Engineer: The target is a Rho termination factor N-terminal domain-containing protein from Bacillota, possibly just one domain of it. Its sequence is: MKGNLDTKQLESMKKADLQALARELGVSDEGTIKEIAARCAAVEVDVPDESELTEEDKELAREAEAEQAKQEKRQQENKPGEGKARVKVLERYLDKRLNQIKEPGEVFITDKERAEVLAGKELVKIVE

The starting design is a 64-residue minibinder: QSALERKIRRSRRYIRFLEILIRHLDEESPDGVMPDKTLRMKRMHQRKLNLAQIMLRRYQREAQ

Predicted structure:
């Protein structure tokens, strides 16, 4: 179904993102956000309409939505607990507390206090 | 075939727009905590994106 992009949503974008979109749409990226958004909104796009969807398409969309919800639940369960931090190893070292050699690029969870000590020695980088 | 090529081009434009909106919502959640209202908006855009990608793949098969 032919349609147009929503002008208010376009105006809410960062200017750099809007300019990149304008270039992909083949319109000028010059001017204010409001002027660029107006040019982008004039370009025709194909918006899916529920009347165009088959029962198979709707089933695929429900399956994709369900899988996304499962992945979001797993990501929440993998967050560090209170008082813990996730770190990424920068340099090879022996962690005597764990009695393990840590390799660059390895990610693990440890106490916030220890994470700050290791980061202060430039052995790890604290990540979220 | 020419009509299908135009539909494919228009579909990619819409998909790109949705991808930018979703990335913007992800960036508003810097501590890995997304407020429920923001999460609902992201899921709405992701649903639209999933449908648009399904339609694009159908147009591409028809164009072959």
């Amino acid at each position: 179904m032919k349609g147009n992009l929503d002008t208010k949503q376009l105006e809410s974008m960062k200017k750099a993102d809007l300019q990149a979109l304008a270039r992909e749409l083949g319109v000028s990226d010059e001017g204010t956000i409001k002027e660029i958004a107006a040019r982008c909104a004039a370009v025709e796009v194909d918006v899916p309409d529920e009347s165009e969807l088959t029962e198979e398409d709707k089933e695929l969309a429900r399956e994709a939505e369900a899988e996304q919800a499962k992945q979001e639940k797993r990501q929440q369960e993998n967050k560090p607990g209170e008082g813990k931090a996730r770190v990424k190893v920068l340099e090879r070292y022996l962690d005597k507390r764990l009695n393990q050699i840590k390799e660059p690029g390895e990610v693990f969870i440890t106490d916030k206090e220890r994470a700050e000590v290791l980061a202060g020695k430039e052995l790890v980088k604290i990540v979220e | 075939q020419s009509a299908l090529e135009r539909k494919i081009r228009r579909s990619r434009r819409y998909i790109r727009f949705l991808e930018i909106l979703i990335r913007h919502l992800d960036e508003e959640s810097p501590d890995g905590v997304m407020p429920d209202k923001t999460l609902r908006m992201k899921r709405m855009h992701q649903r639209k994106l999933n449908l648009a990608q399904i339609m694009l793949r159908r147009y591409q098969r028809e164009a072959q």

How does it sit on the target?

Analyst: Every structure and outcome here is a prediction, with no binding measurements behind it. The binder uses two helices. On the first, F17 and I20 lie against a largely nonpolar surface that includes target L5, L10, M13 and L21, while R10, R13 and Y14 follow the target stretch from V43 to P48. On the second, L51, A52 and M55 gather around target P48, and N50 and R58 make polar contacts with target Q68 and D57.

Engineer: What happens with R to K at position 10 and Y to R at position 14?

Analyst: The calculation strongly disfavors this design. Binder R10 has a backbone hydrogen bond to target D46, and Y14 rests on target V45, V47 and P48. After the substitutions there is no reliable pose to inspect. Putting a charge on that nonpolar patch may be costly, but the two effects cannot be separated.

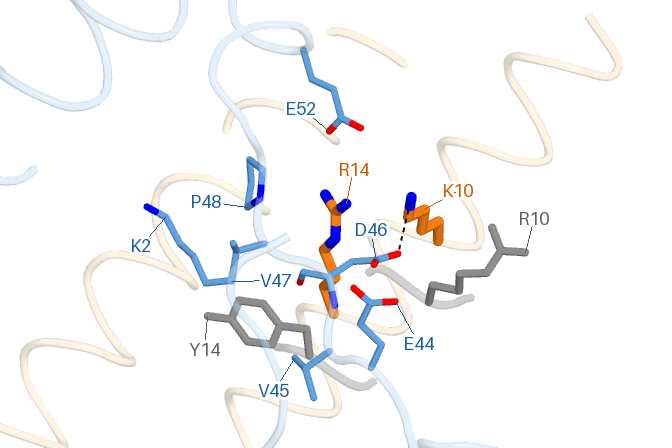
R to K at position 10 and Y to R at position 14 near target V45, D46, V47 and P48, with old side chains gray, new ones orange and target residues blue. Dashes in these pictures mark polar contacts in a single prediction; the text counts only contacts that most of the models share.

Engineer: And R to W at position 10?

Analyst: It is computed to be neutral, so the starting design stays. Tryptophan keeps the contacts with target K2, E44, V45 and D46 and removes a positive charge near K2. The hydrogen bond to D46 survives too. It joins backbone to backbone, which may explain why such a different side chain is tolerated.

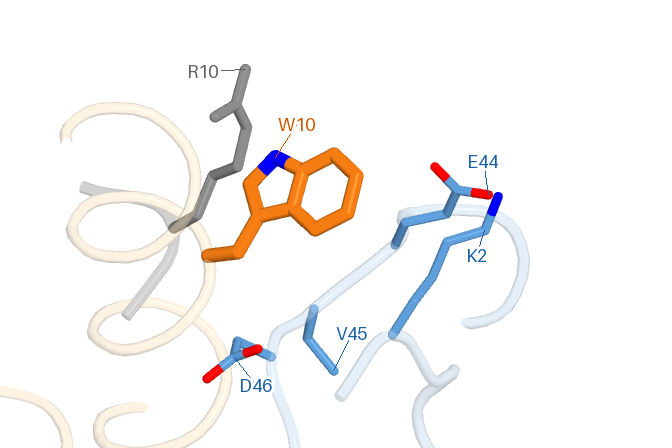
R to W at position 10, with target K2, E44, V45 and D46.

Engineer: What about D to A at position 31 with L to R at position 51?

Analyst: This pair is favored by the calculation and becomes the best design so far. Position 31 is in the binder's loop, with no lasting target contact either way. R51 keeps leucine's packing on target P48 and L53 but leaves A61, while binder F17 gains target M13. The contacts don't clearly explain the gain. Both substitutions make the binder more positive, which may suit this acidic target.

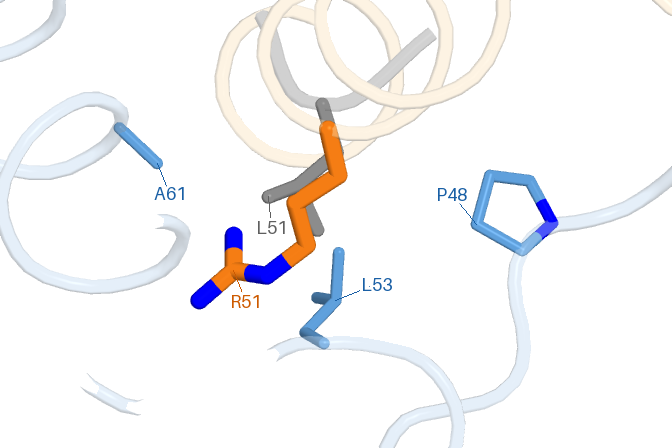
L to R at position 51, with target P48, L53 and A61.

Engineer: On that design, how do I to L at position 20 and Q to R at position 46 fare?

Analyst: They make essentially no computed difference and are not kept. Leucine covers target M13, D17 and L21 just as its isomer does. On the second helix, arginine takes over glutamine's contact with target Q68 without finding a salt bridge.

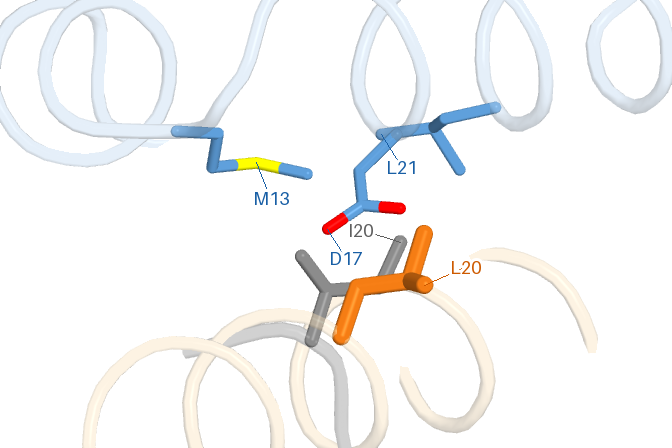
I to L at position 20, with target M13, D17 and L21.

Engineer: What does S to N at position 29 do?

Analyst: The calculation is indifferent, and serine stays. Neither small polar residue makes steady contact with the target from this loop position. Binder F17 loses its contact with target M13, at no apparent cost.

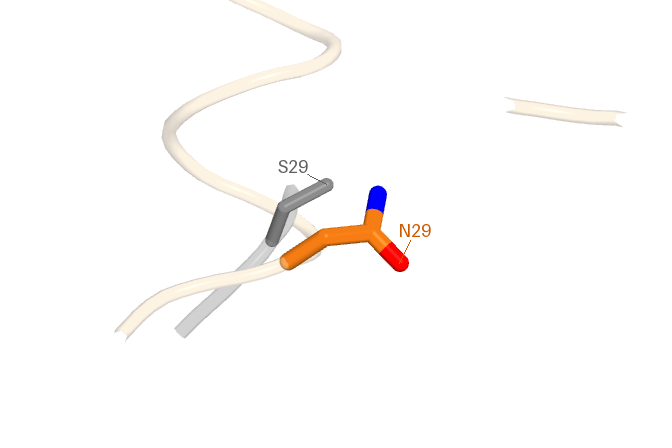
S to N at position 29, with no target residue close enough to draw.

Engineer: What about N to D at position 50 and R to P at position 58?

Analyst: Together they are computed to be unfavorable, and they are dropped. D50 still touches target A64 but lacks asparagine's hydrogen bond to Q68, as might be expected of a side chain that normally cannot donate one. P58 loses arginine's salt bridge with target D57 and its hydrogen bond to the backbone of target E52. Proline also tends to disrupt helices, and the pose shifts. Either substitution could be responsible.

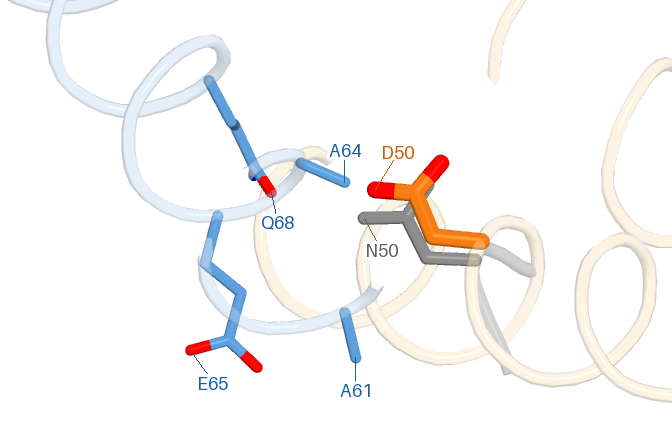
N to D at position 50, with target A61, A64, E65 and Q68.

Engineer: And Y to L at position 14 with R to Q at position 58?

Analyst: That design is heavily disfavored by the calculation. Where tyrosine lies against target V45, V47 and P48, leucine only grazes the surface, so being nonpolar may not be enough without the ring's reach. Q58, shorter than arginine and uncharged, holds neither target D57 nor E52. The blame cannot be divided, and neither is kept.

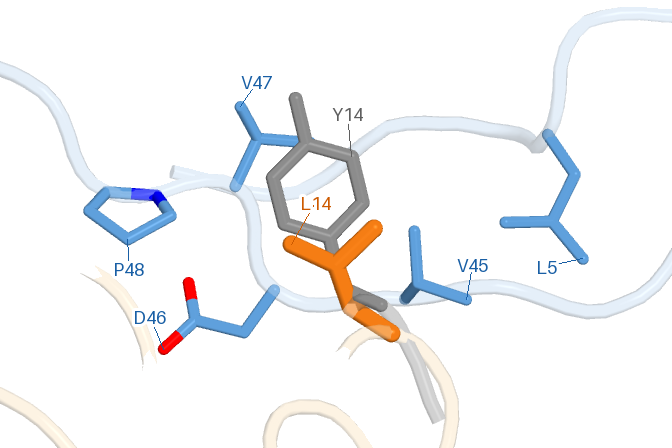
Y to L at position 14, with target L5, V45, D46, V47 and P48.

Engineer: How does R to Y at position 13 come out?

Analyst: It is computed to be favorable, giving a new best design so far. Tyrosine gives up arginine's hydrogen bond to the backbone of target E44 but keeps the packing on L25, V43 and V45. A broad ring probably suits those nonpolar residues better than a charged chain. Meanwhile, binder R10 leaves target K2 and forms a salt bridge with E44, and binder H24 gains contacts with target M13 and D17.

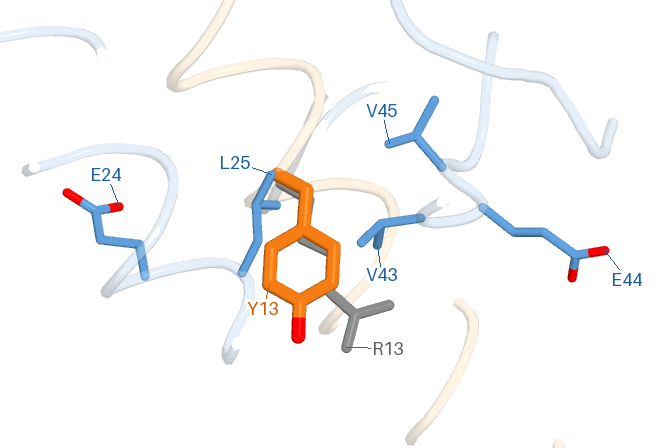
R to Y at position 13, with target L25, V43, E44 and V45.

Engineer: From there, what about Y to I at position 13 and R to I at position 51?

Analyst: The calculation disfavors them, so Y13 and R51 remain. The smaller I13 touches target L25 and V45 but no longer V43. In the best design so far, R51 has a salt bridge with target E50, whereas isoleucine can only pack there. Binder Y59 also loses its hydrogen bond to target D46. Lost coverage and lost charge pairing could both contribute.

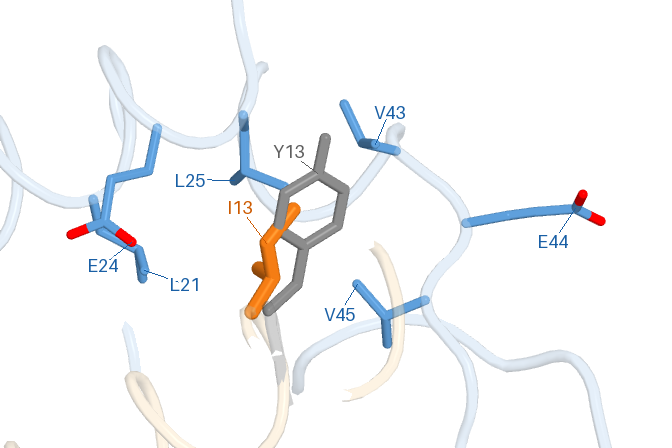
Y to I at position 13, with target L25, V43 and V45.

Engineer: And R to F at position 23 with R to N at position 51?

Analyst: This design is computed to be unfavorable and is set aside. Binder R23 pairs with target D17, while phenylalanine finds no stable contact. N51 still meets target P48 and L53 but cannot form the salt bridge with E50. Losing charge partners for these acidic residues is a plausible cause, though neither loss is isolated.

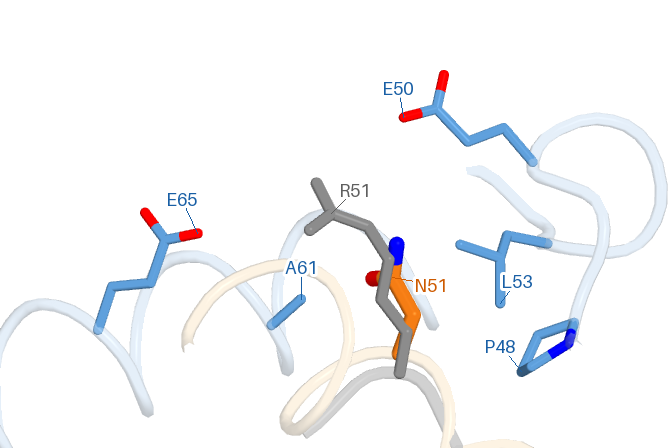
R to N at position 51, with target P48, E50 and L53.

Engineer: What happens when Y to R at position 14 is combined with N to D at position 50?

Analyst: The combination is disfavored by the calculation and is not carried forward. R14 touches target V45 and V47 but misses P48, and binder R51 and A52 come away from P48 too. D50 loses asparagine's contacts with target A64 and Q68. The tyrosine may help organize the packing around P48, although the substitution at position 50 could share the responsibility.

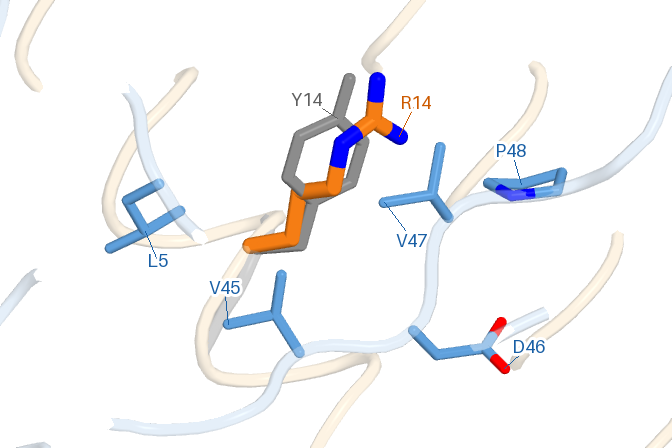
Y to R at position 14, with target V45, V47 and P48.

Engineer: What about H to E at position 24 with S to N at position 29?

Analyst: The calculation favors this one, and it becomes the best design so far. Histidine packs on target M13 and hydrogen-bonds to D17. Glutamate packs on M13, K14 and D17 and accepts a hydrogen bond from the backbone of K14, which may outweigh its proximity to the negative D17. N29 remains clear of the target. Since that substitution is neutral alone in an earlier design, the glutamate is the likelier source of the gain.

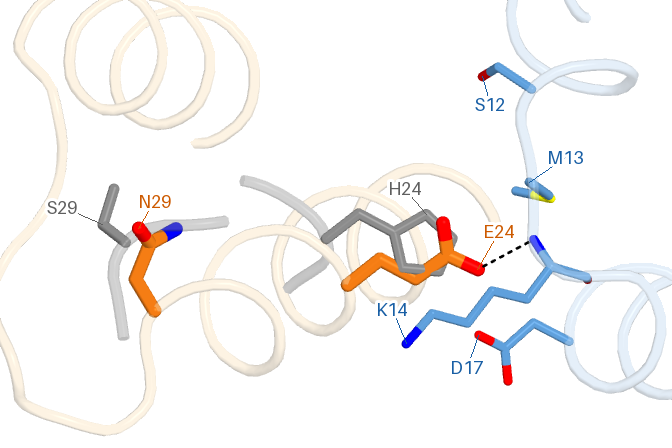
H to E at position 24 and S to N at position 29, with target M13, K14 and D17.

Engineer: On that design, what does K to Y at position 42 do?

Analyst: It is computed to be neither favorable nor unfavorable, and lysine stays. K42, on the binder's second helix, has no persistent target contact. Tyrosine merely brushes target E72, probably too lightly to matter.

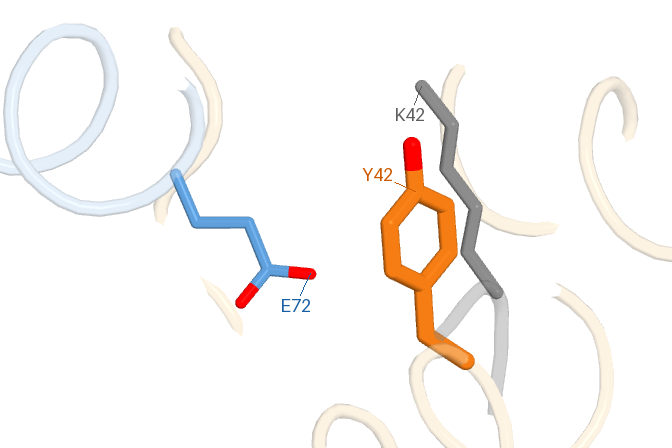
K to Y at position 42, with target E72.

Engineer: And L to F at position 39?

Analyst: The computed outcome hardly moves, so leucine is retained. Binder L39 only skims target E72, and phenylalanine has no steady contact. Binder Q46 loses target Q68 and R51 loses a salt bridge with target E65, which suggests those contacts are dispensable.

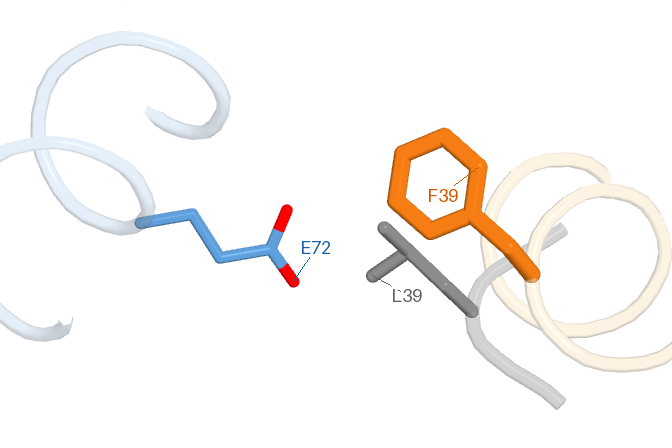
L to F at position 39, with target E72.

Engineer: What about A to E at position 52?

Analyst: That substitution is computed to be highly unfavorable and is discarded. Binder A52 sits against target P48, whereas glutamate makes only glancing contact with D46, V47 and P48. The pose shifts, and binder R10 loses its contacts with target E44 and V45. A larger, negative side chain probably fits poorly in this close-packed spot near the acidic D46.

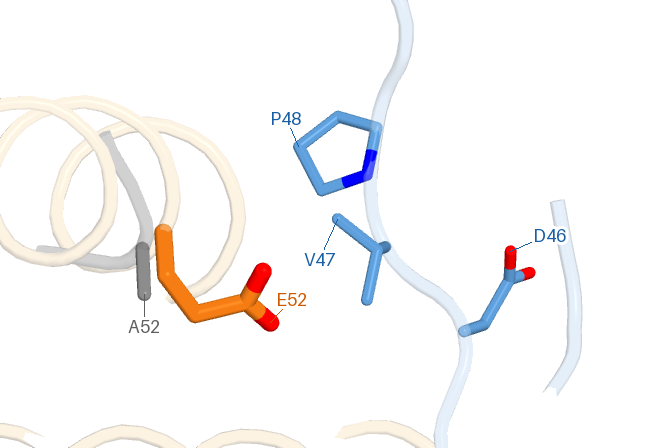
A to E at position 52, with target D46, V47 and P48.

Engineer: How about D to R at position 26 with K to Y at position 42?

Analyst: The calculation rates this about level with the best design so far, and neither is adopted. Position 26, on the binder's first helix, makes no steady target contact with either charge. Y42 now packs on target E72, where lysine does not, but brings no evident benefit.

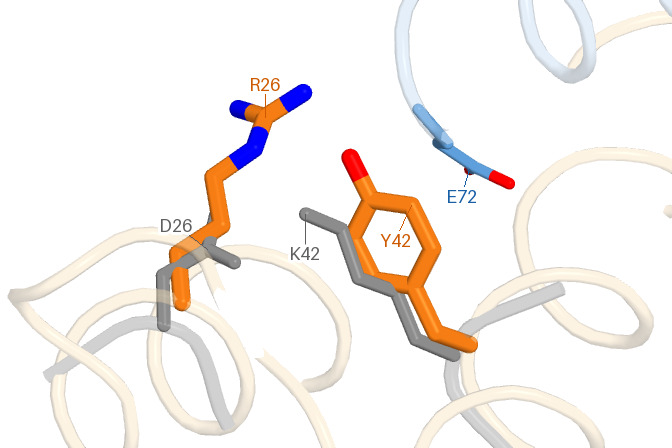
D to R at position 26 and K to Y at position 42, with target E72.

Engineer: Which design is best overall?

Analyst: It carries R to Y at position 13, H to E at position 24, S to N at position 29, D to A at position 31 and L to R at position 51. The calculation strongly favors it over the start, and its interface is predicted with confidence. Its sequence is: QSALERKIRRSRYYIRFLEILIRELDEENPAGVMPDKTLRMKRMHQRKLNRAQIMLRRYQREAQ

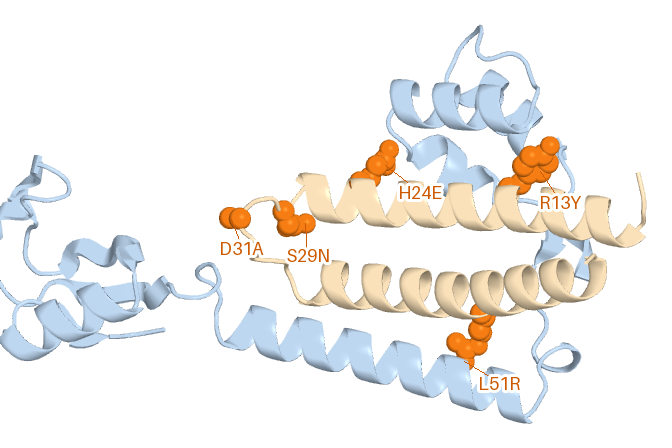
The whole final complex, with the target pale blue, the binder pale orange and side chains that differ from the start as orange spheres.

Engineer: So what does this target want from a binder?

Analyst: The predictions favor a nonpolar center. Binder Y13 covers target L25, V43 and V45, Y14 reaches V47 and P48, and a small A52 fits against P48. Binder F17 and I20 cover the surface around target M13 and L21, with leucine tolerated at position 20.

Around that center, the favored designs pair binder R23, R51 and R58 with target D17, E50 and D57. Binder N50 hydrogen-bonds to target Q68, and a glutamate at position 24 to the backbone of target K14. Position 10 bonds through its backbone and accepts arginine or tryptophan, while the substitutions at positions 26, 29, 39 and 42 appear to matter little.

The clearest thing to avoid is glutamate at position 52. The predictions also argue against giving up the rings at positions 13 and 14, the asparagine at 50 or the arginines at 23, 51 and 58, though that evidence comes from paired substitutions and is less certain for any single position.